Researcher: Which surface of the target does this nanobody cover? The target is a DUF6894 domain-containing protein from the Rhizobium/Agrobacterium group.

Target sequence: MPKFYFQLLDRDGVGATETGYEFETIEAAKAEARRVLAEMAAEGLPAAPLNMLSVELFDESRRPLAEIRLILEEIAK

Starting nanobody: QVQLVESGGGLVQAGDSLRLSCAASGRTSGLLLMGWFRQALGKEREFVAVIRRIGRPTYYTDSVKGRFTISRDNAKNTVYLQMNSLKPEDTAVYYCARATTDDSEKVDLPGLYDYWGQGTQVTVSS

Modeller: It covers an exposed strand, nearby loops and one face of a helix, with acidic residues around a hydrophobic patch. Every structure and binding outcome here is computed, and none is measured. Numbering runs sequentially along each chain, not by an antibody scheme.

Researcher: The starting design is the current lead. Its I54, in CDR2, rests against target F6, Y21 and V36. Evaluate I54P: better, worse or equivalent?

Modeller: A far worse binder, by prediction. The mutant has no reliable docked structure. Proline probably constrains the loop and covers that hydrophobic patch less well.

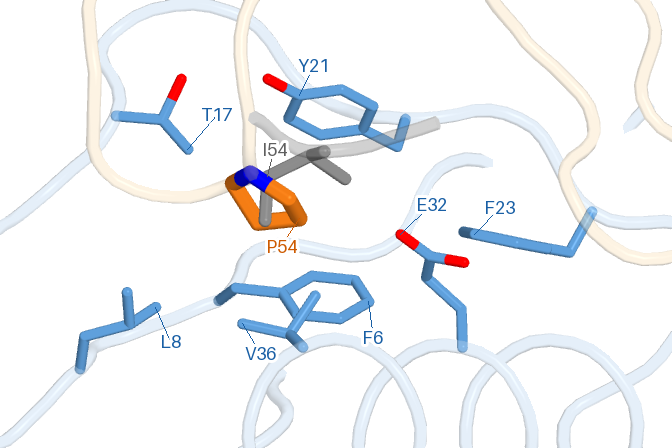
I54P near target F6, Y21 and V36, with the old side chain gray, the new one orange and target residues blue. These views use one predicted model apiece and draw its polar contacts as dashes; the discussion ignores those that don't recur across predictions.

Researcher: Binder D103, in CDR3, lies against target E18. What is the expected effect of D103N?

Modeller: Essentially none, so the lead stays. Asparagine still touches E18, while binder S104 loses its side-chain hydrogen bond and packing with target T19. The charge at 103 seems to matter little.

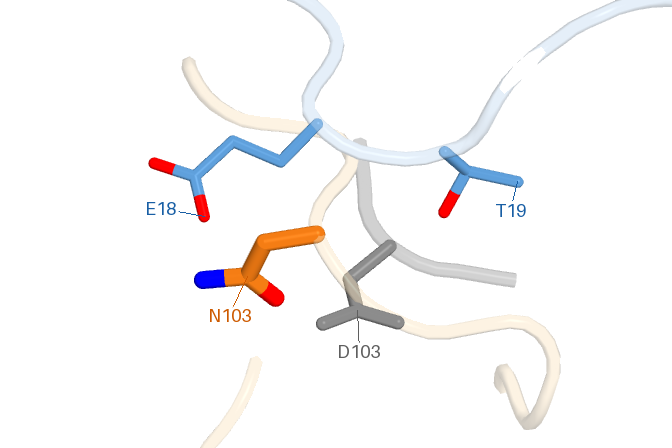
D103N beside target E18 and T19.

Researcher: Back at binder I54, on target F6, Y21 and V36, does I54R bind less or more tightly than the current lead?

Modeller: Far less tightly, the prediction says, with no convincing placement on the target. A long, charged side chain probably suits this nonpolar spot poorly, despite the acids nearby.

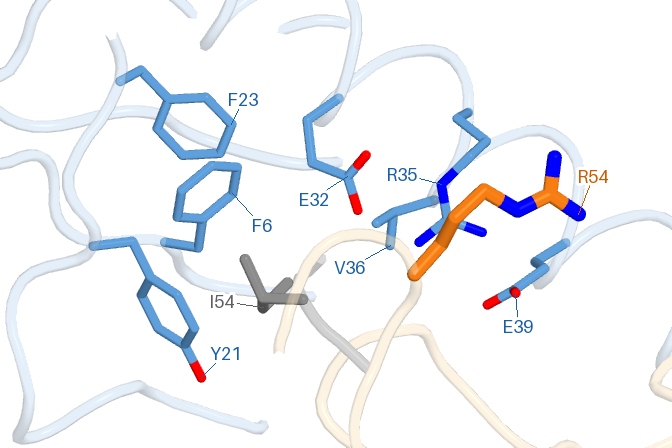
I54R overlaid on the lead's pose, near target F6, Y21, E32 and V36.

Researcher: Would I54W help or hurt at that same patch?

Modeller: It is predicted to hurt badly, and the binding mode is uncertain. Tryptophan is hydrophobic, but its double ring may be too bulky.

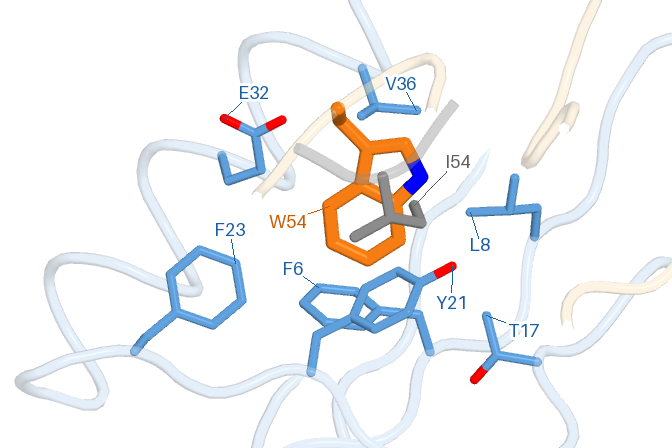
I54W among target F6, L8, Y21 and V36.

Researcher: Binder D102 makes backbone hydrogen bonds with target A16, E18 and T19, touches T17 and Y21, and hydrogen-bonds to Y21. Does D102N weaken binding?

Modeller: Yes, predicted binding is much weaker, and no trustworthy complex emerges. The two residues are similar in size, so I suspect the carboxylate is needed to accept the Y21 bond and hold CDR3 against the strand.

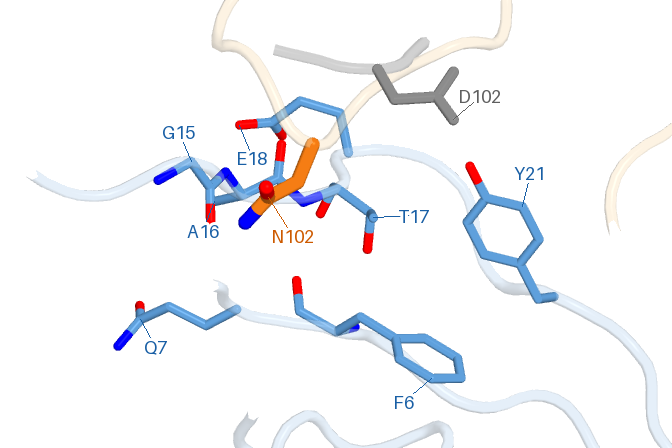
D102N overlaid on the lead's pose, near target A16, T17, E18 and Y21.

Researcher: Binder R53 forms salt bridges with target E39 and E43, touches V36 and has a backbone hydrogen bond to R35. How does R53I rate?

Modeller: Far worse in the prediction, which cannot place the mutant with confidence. Isoleucine cannot pair with the helix's glutamates, and that is the likely cost.

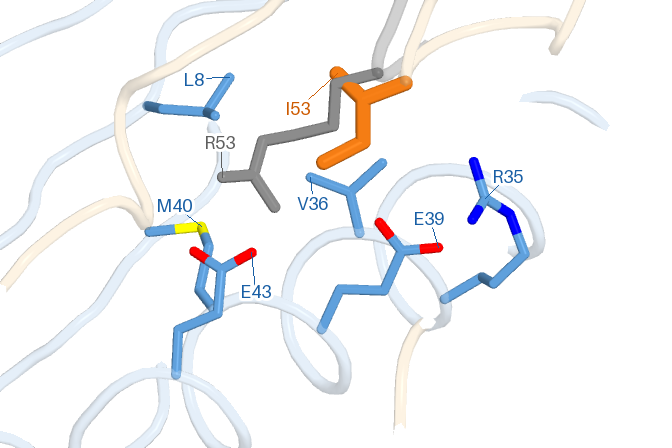
R53I facing target R35, V36, E39 and E43.

Researcher: Its neighbour R52 leans on target Y21 and hydrogen-bonds to it. What should R52I do?

Modeller: Binding is expected to stay about level, so R52 remains. Isoleucine keeps the packing without the hydrogen bond. Elsewhere, binder L32 and I54 each lose a contact, and D102 trades its bond with target A16 for another with E18. This arginine appears replaceable.

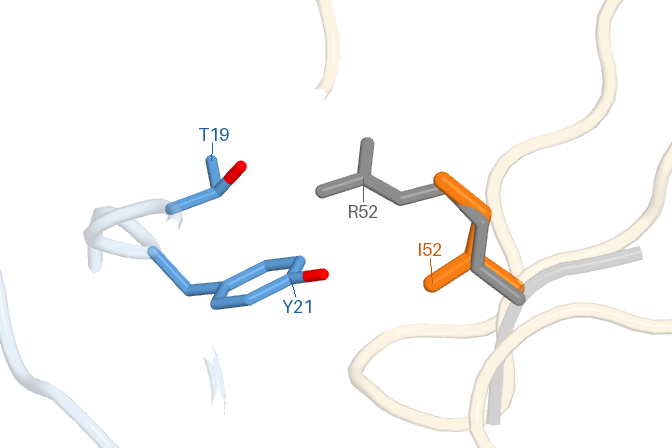
R52I next to target T19 and Y21.

Researcher: In CDR1, binder S29 hydrogen-bonds to target D10 and touches D10 and M40. Is S29G a tighter or looser binder?

Modeller: Tighter, as modelled, and it becomes the current lead. Glycine bonds to D10 through its backbone and gives up the M40 contact. Having no side chain may let the loop settle more comfortably.

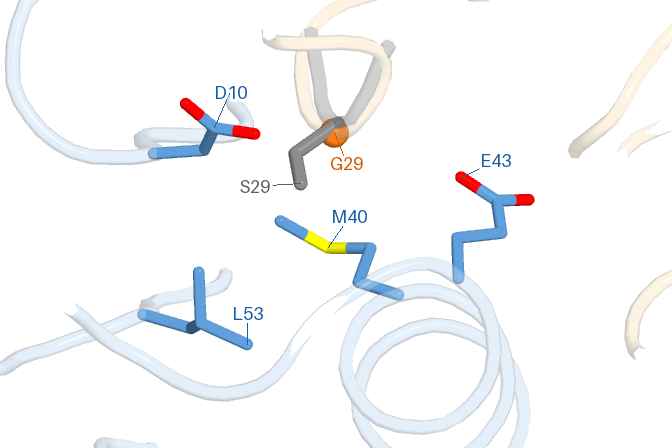
S29G near target D10 and M40.

Researcher: Binder M34, also in CDR1, has no consistent contact with the target. Would M34N help or hurt?

Modeller: It is predicted to help, making S29G/M34N the current lead. Asparagine makes no steady contact either, and binder R52 stops packing on target Y21. The contacts don't explain the gain, though an indirect effect on loop shape is possible.

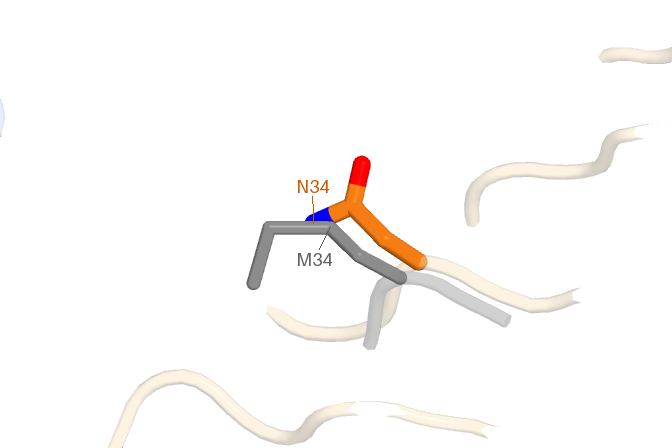
M34N, with no target residue near enough to draw.

Researcher: In this lead, G29 only grazes target D10, D12, G13 and V14. Does G29D make a weaker binder?

Modeller: Yes, far weaker by prediction. Aspartate gains a salt bridge with target R11 but sits close to the like charges of D10 and D12. Binder G30 gains a backbone bond to D10, while D102 loses one to T19. Repulsion and crowding plausibly outweigh the additions.

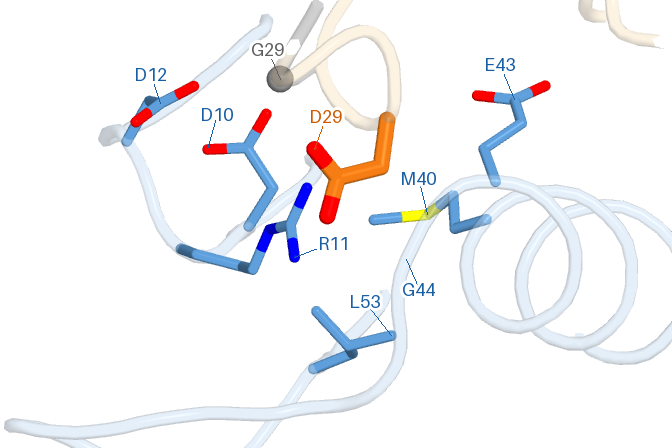
G29D near target D10, R11 and D12, with the earlier binder overlaid on the mutant's pose.

Researcher: Binder S104 touches target T19 and hydrogen-bonds to it through both backbone and side chain. Is S104T better, worse or equivalent?

Modeller: Equivalent in the prediction, so serine stays. Threonine keeps those interactions, presumably because it retains the hydroxyl. Extra packing by binder R27, R52 and I54 brings no evident benefit.

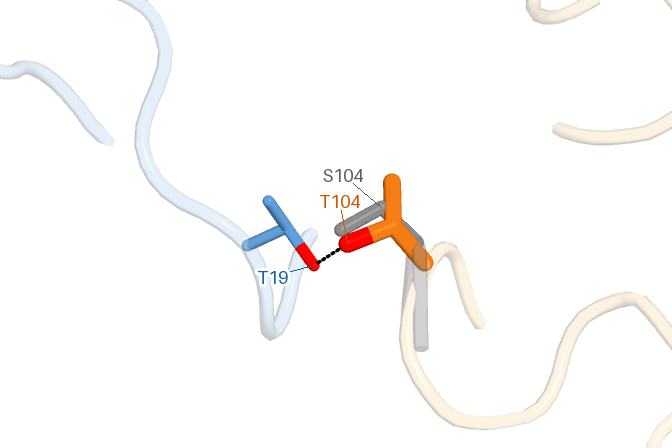
S104T beside target T19.

Researcher: Binder P57, in CDR2, makes no lasting target contact. What effect do you expect from P57R?

Modeller: It is expected to enhance binding, and S29G/M34N/P57R is now the current lead. Arginine packs against target Y21, while binder L32 loses a contact with T17. Covering the tyrosine ring may supply the gain, although removing proline could also relax the loop.

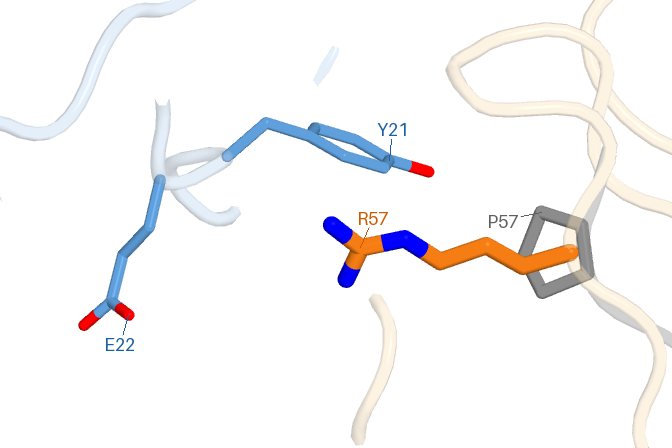
P57R near target Y21 and E22.

Researcher: Return to G29 and its faint contacts around target D10 and D12. Does G29Y bind less or more tightly?

Modeller: Much less tightly, as computed, even though tyrosine reaches target D10, E43 and G44. With glycine ahead of serine, and both aspartate and tyrosine costly, I infer that the loop wants minimal bulk here.

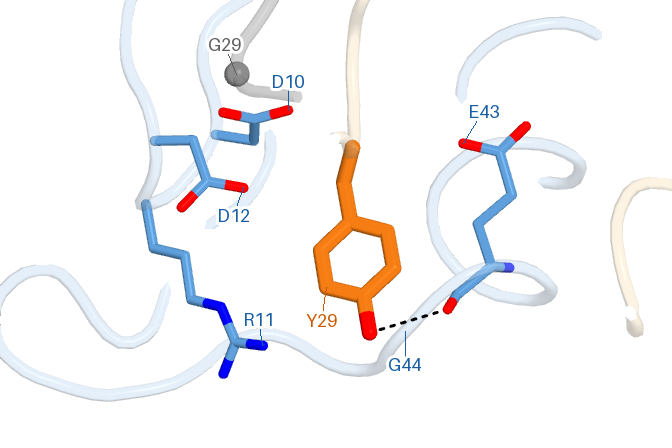
G29Y near target D10, E43 and G44, with the earlier binder overlaid on the mutant's pose.

Researcher: The lead's R27 forms salt bridges with target D10 and D12, lies on G44 and hydrogen-bonds to its backbone. Would R27W help or hurt?

Modeller: The prediction is that it hurts. Tryptophan touches target R11, D12 and G44, and binder L32 regains T17, but the salt bridges and hydrogen bond are gone. Packing seems a poor substitute for positive charge beside this acidic loop.

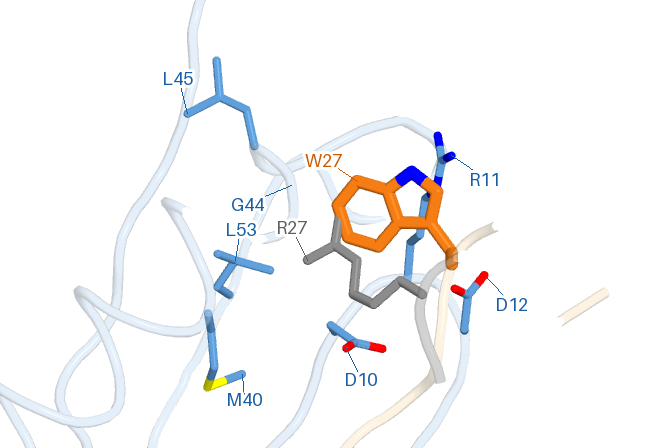
R27W among target D10, R11, D12 and G44.

Researcher: Binder L32 sits on target L8, G15 and A16. Is L32T a weaker binder?

Modeller: Yes, predicted binding drops sharply. Threonine touches only G15, and binder R27 loses its hydrogen bond to target G44 while picking up packing on R11 and D12. A shorter, more polar side chain probably leaves the strands' nonpolar surface uncovered.

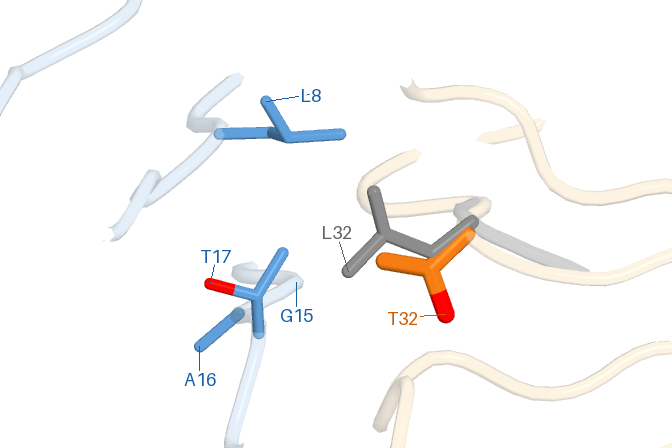
L32T near target L8, G15 and A16.

Researcher: In the current lead, I54 contacts target F6 and Y21. What is the verdict on I54M?

Modeller: A far worse predicted binder. Methionine keeps both contacts and adds V36, so the contacts alone don't account for it. Its flexible chain may fit less snugly than branched isoleucine.

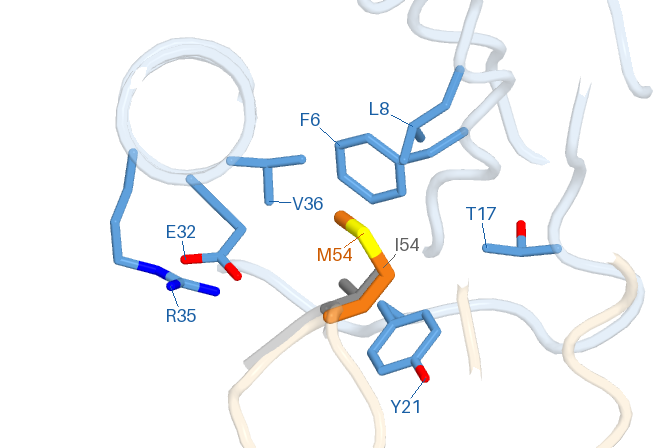
I54M among target F6, Y21 and V36.

Researcher: And the expected effect of I54F, against the same F6 and Y21?

Modeller: It is expected to diminish binding, though less severely than methionine. Phenylalanine touches target F6, T17, Y21, V36 and V55, and its backbone bonds to Y21. However, binder D102 loses its packing on Y21, and R27 its bond to G44 while gaining packing on D12. Taken together, the substitutions at 54 suggest a site that selects for shape as well as hydrophobicity.

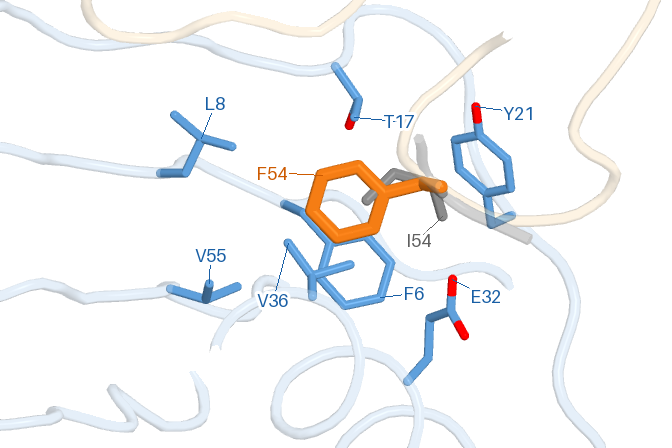
I54F among target F6, T17, Y21, V36 and V55.

Researcher: Binder T101, in CDR3, just brushes target A16 and E18. Is T101L tighter or looser?

Modeller: About equally tight in the prediction, so it isn't kept. Leucine is just as marginal to those residues, which suggests this side chain contributes little to the interface.

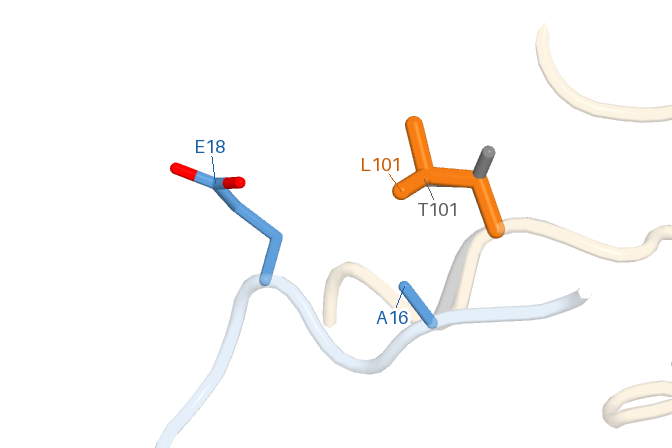
T101L near target A16 and E18.

Researcher: Which design is best overall?

Modeller: S29G/M34N/P57R, which is predicted to bind far better than the start and has a confidently modelled interface.

Its sequence: QVQLVESGGGLVQAGDSLRLSCAASGRTGGLLLNGWFRQALGKEREFVAVIRRIGRRTYYTDSVKGRFTISRDNAKNTVYLQMNSLKPEDTAVYYCARATTDDSEKVDLPGLYDYWGQGTQVTVSS

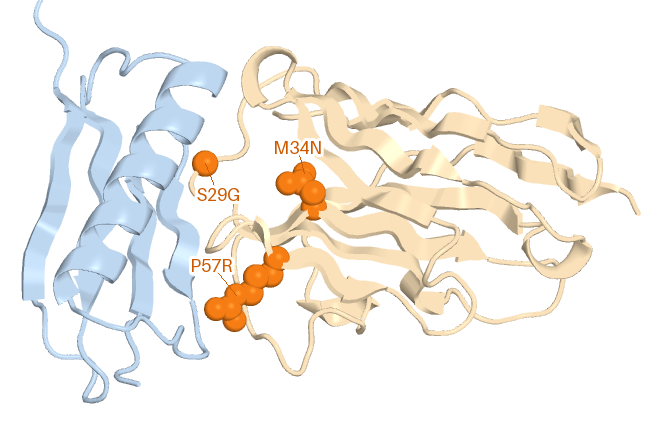
The whole final complex, with the target pale blue, the binder pale orange and the mutated side chains as orange spheres.

Researcher: So what does this target want from a binder?

Modeller: The predictions favor nonpolar side chains of the right shape on its hydrophobic surface: binder I54 on target F6 and Y21, and binder L32 on L8, G15 and A16. They favor arginines facing its acids, with binder R53 at target E39 and E43, and R27 at D10 and D12. CDR3 pairs its backbone with the target around A16 to T19, with aspartate preferred over asparagine at binder 102, beside target Y21.

In the binder, they also favor glycine at 29, arginine at 57 and, for unclear reasons, asparagine at 34. Positions 52, 101, 103 and 104 tolerate the mutations tried. They count against bulk or negative charge at 29, a short polar residue at 32, hydrophobic replacements for R27 or R53, and every tested alternative to I54, even those that touch more of the target.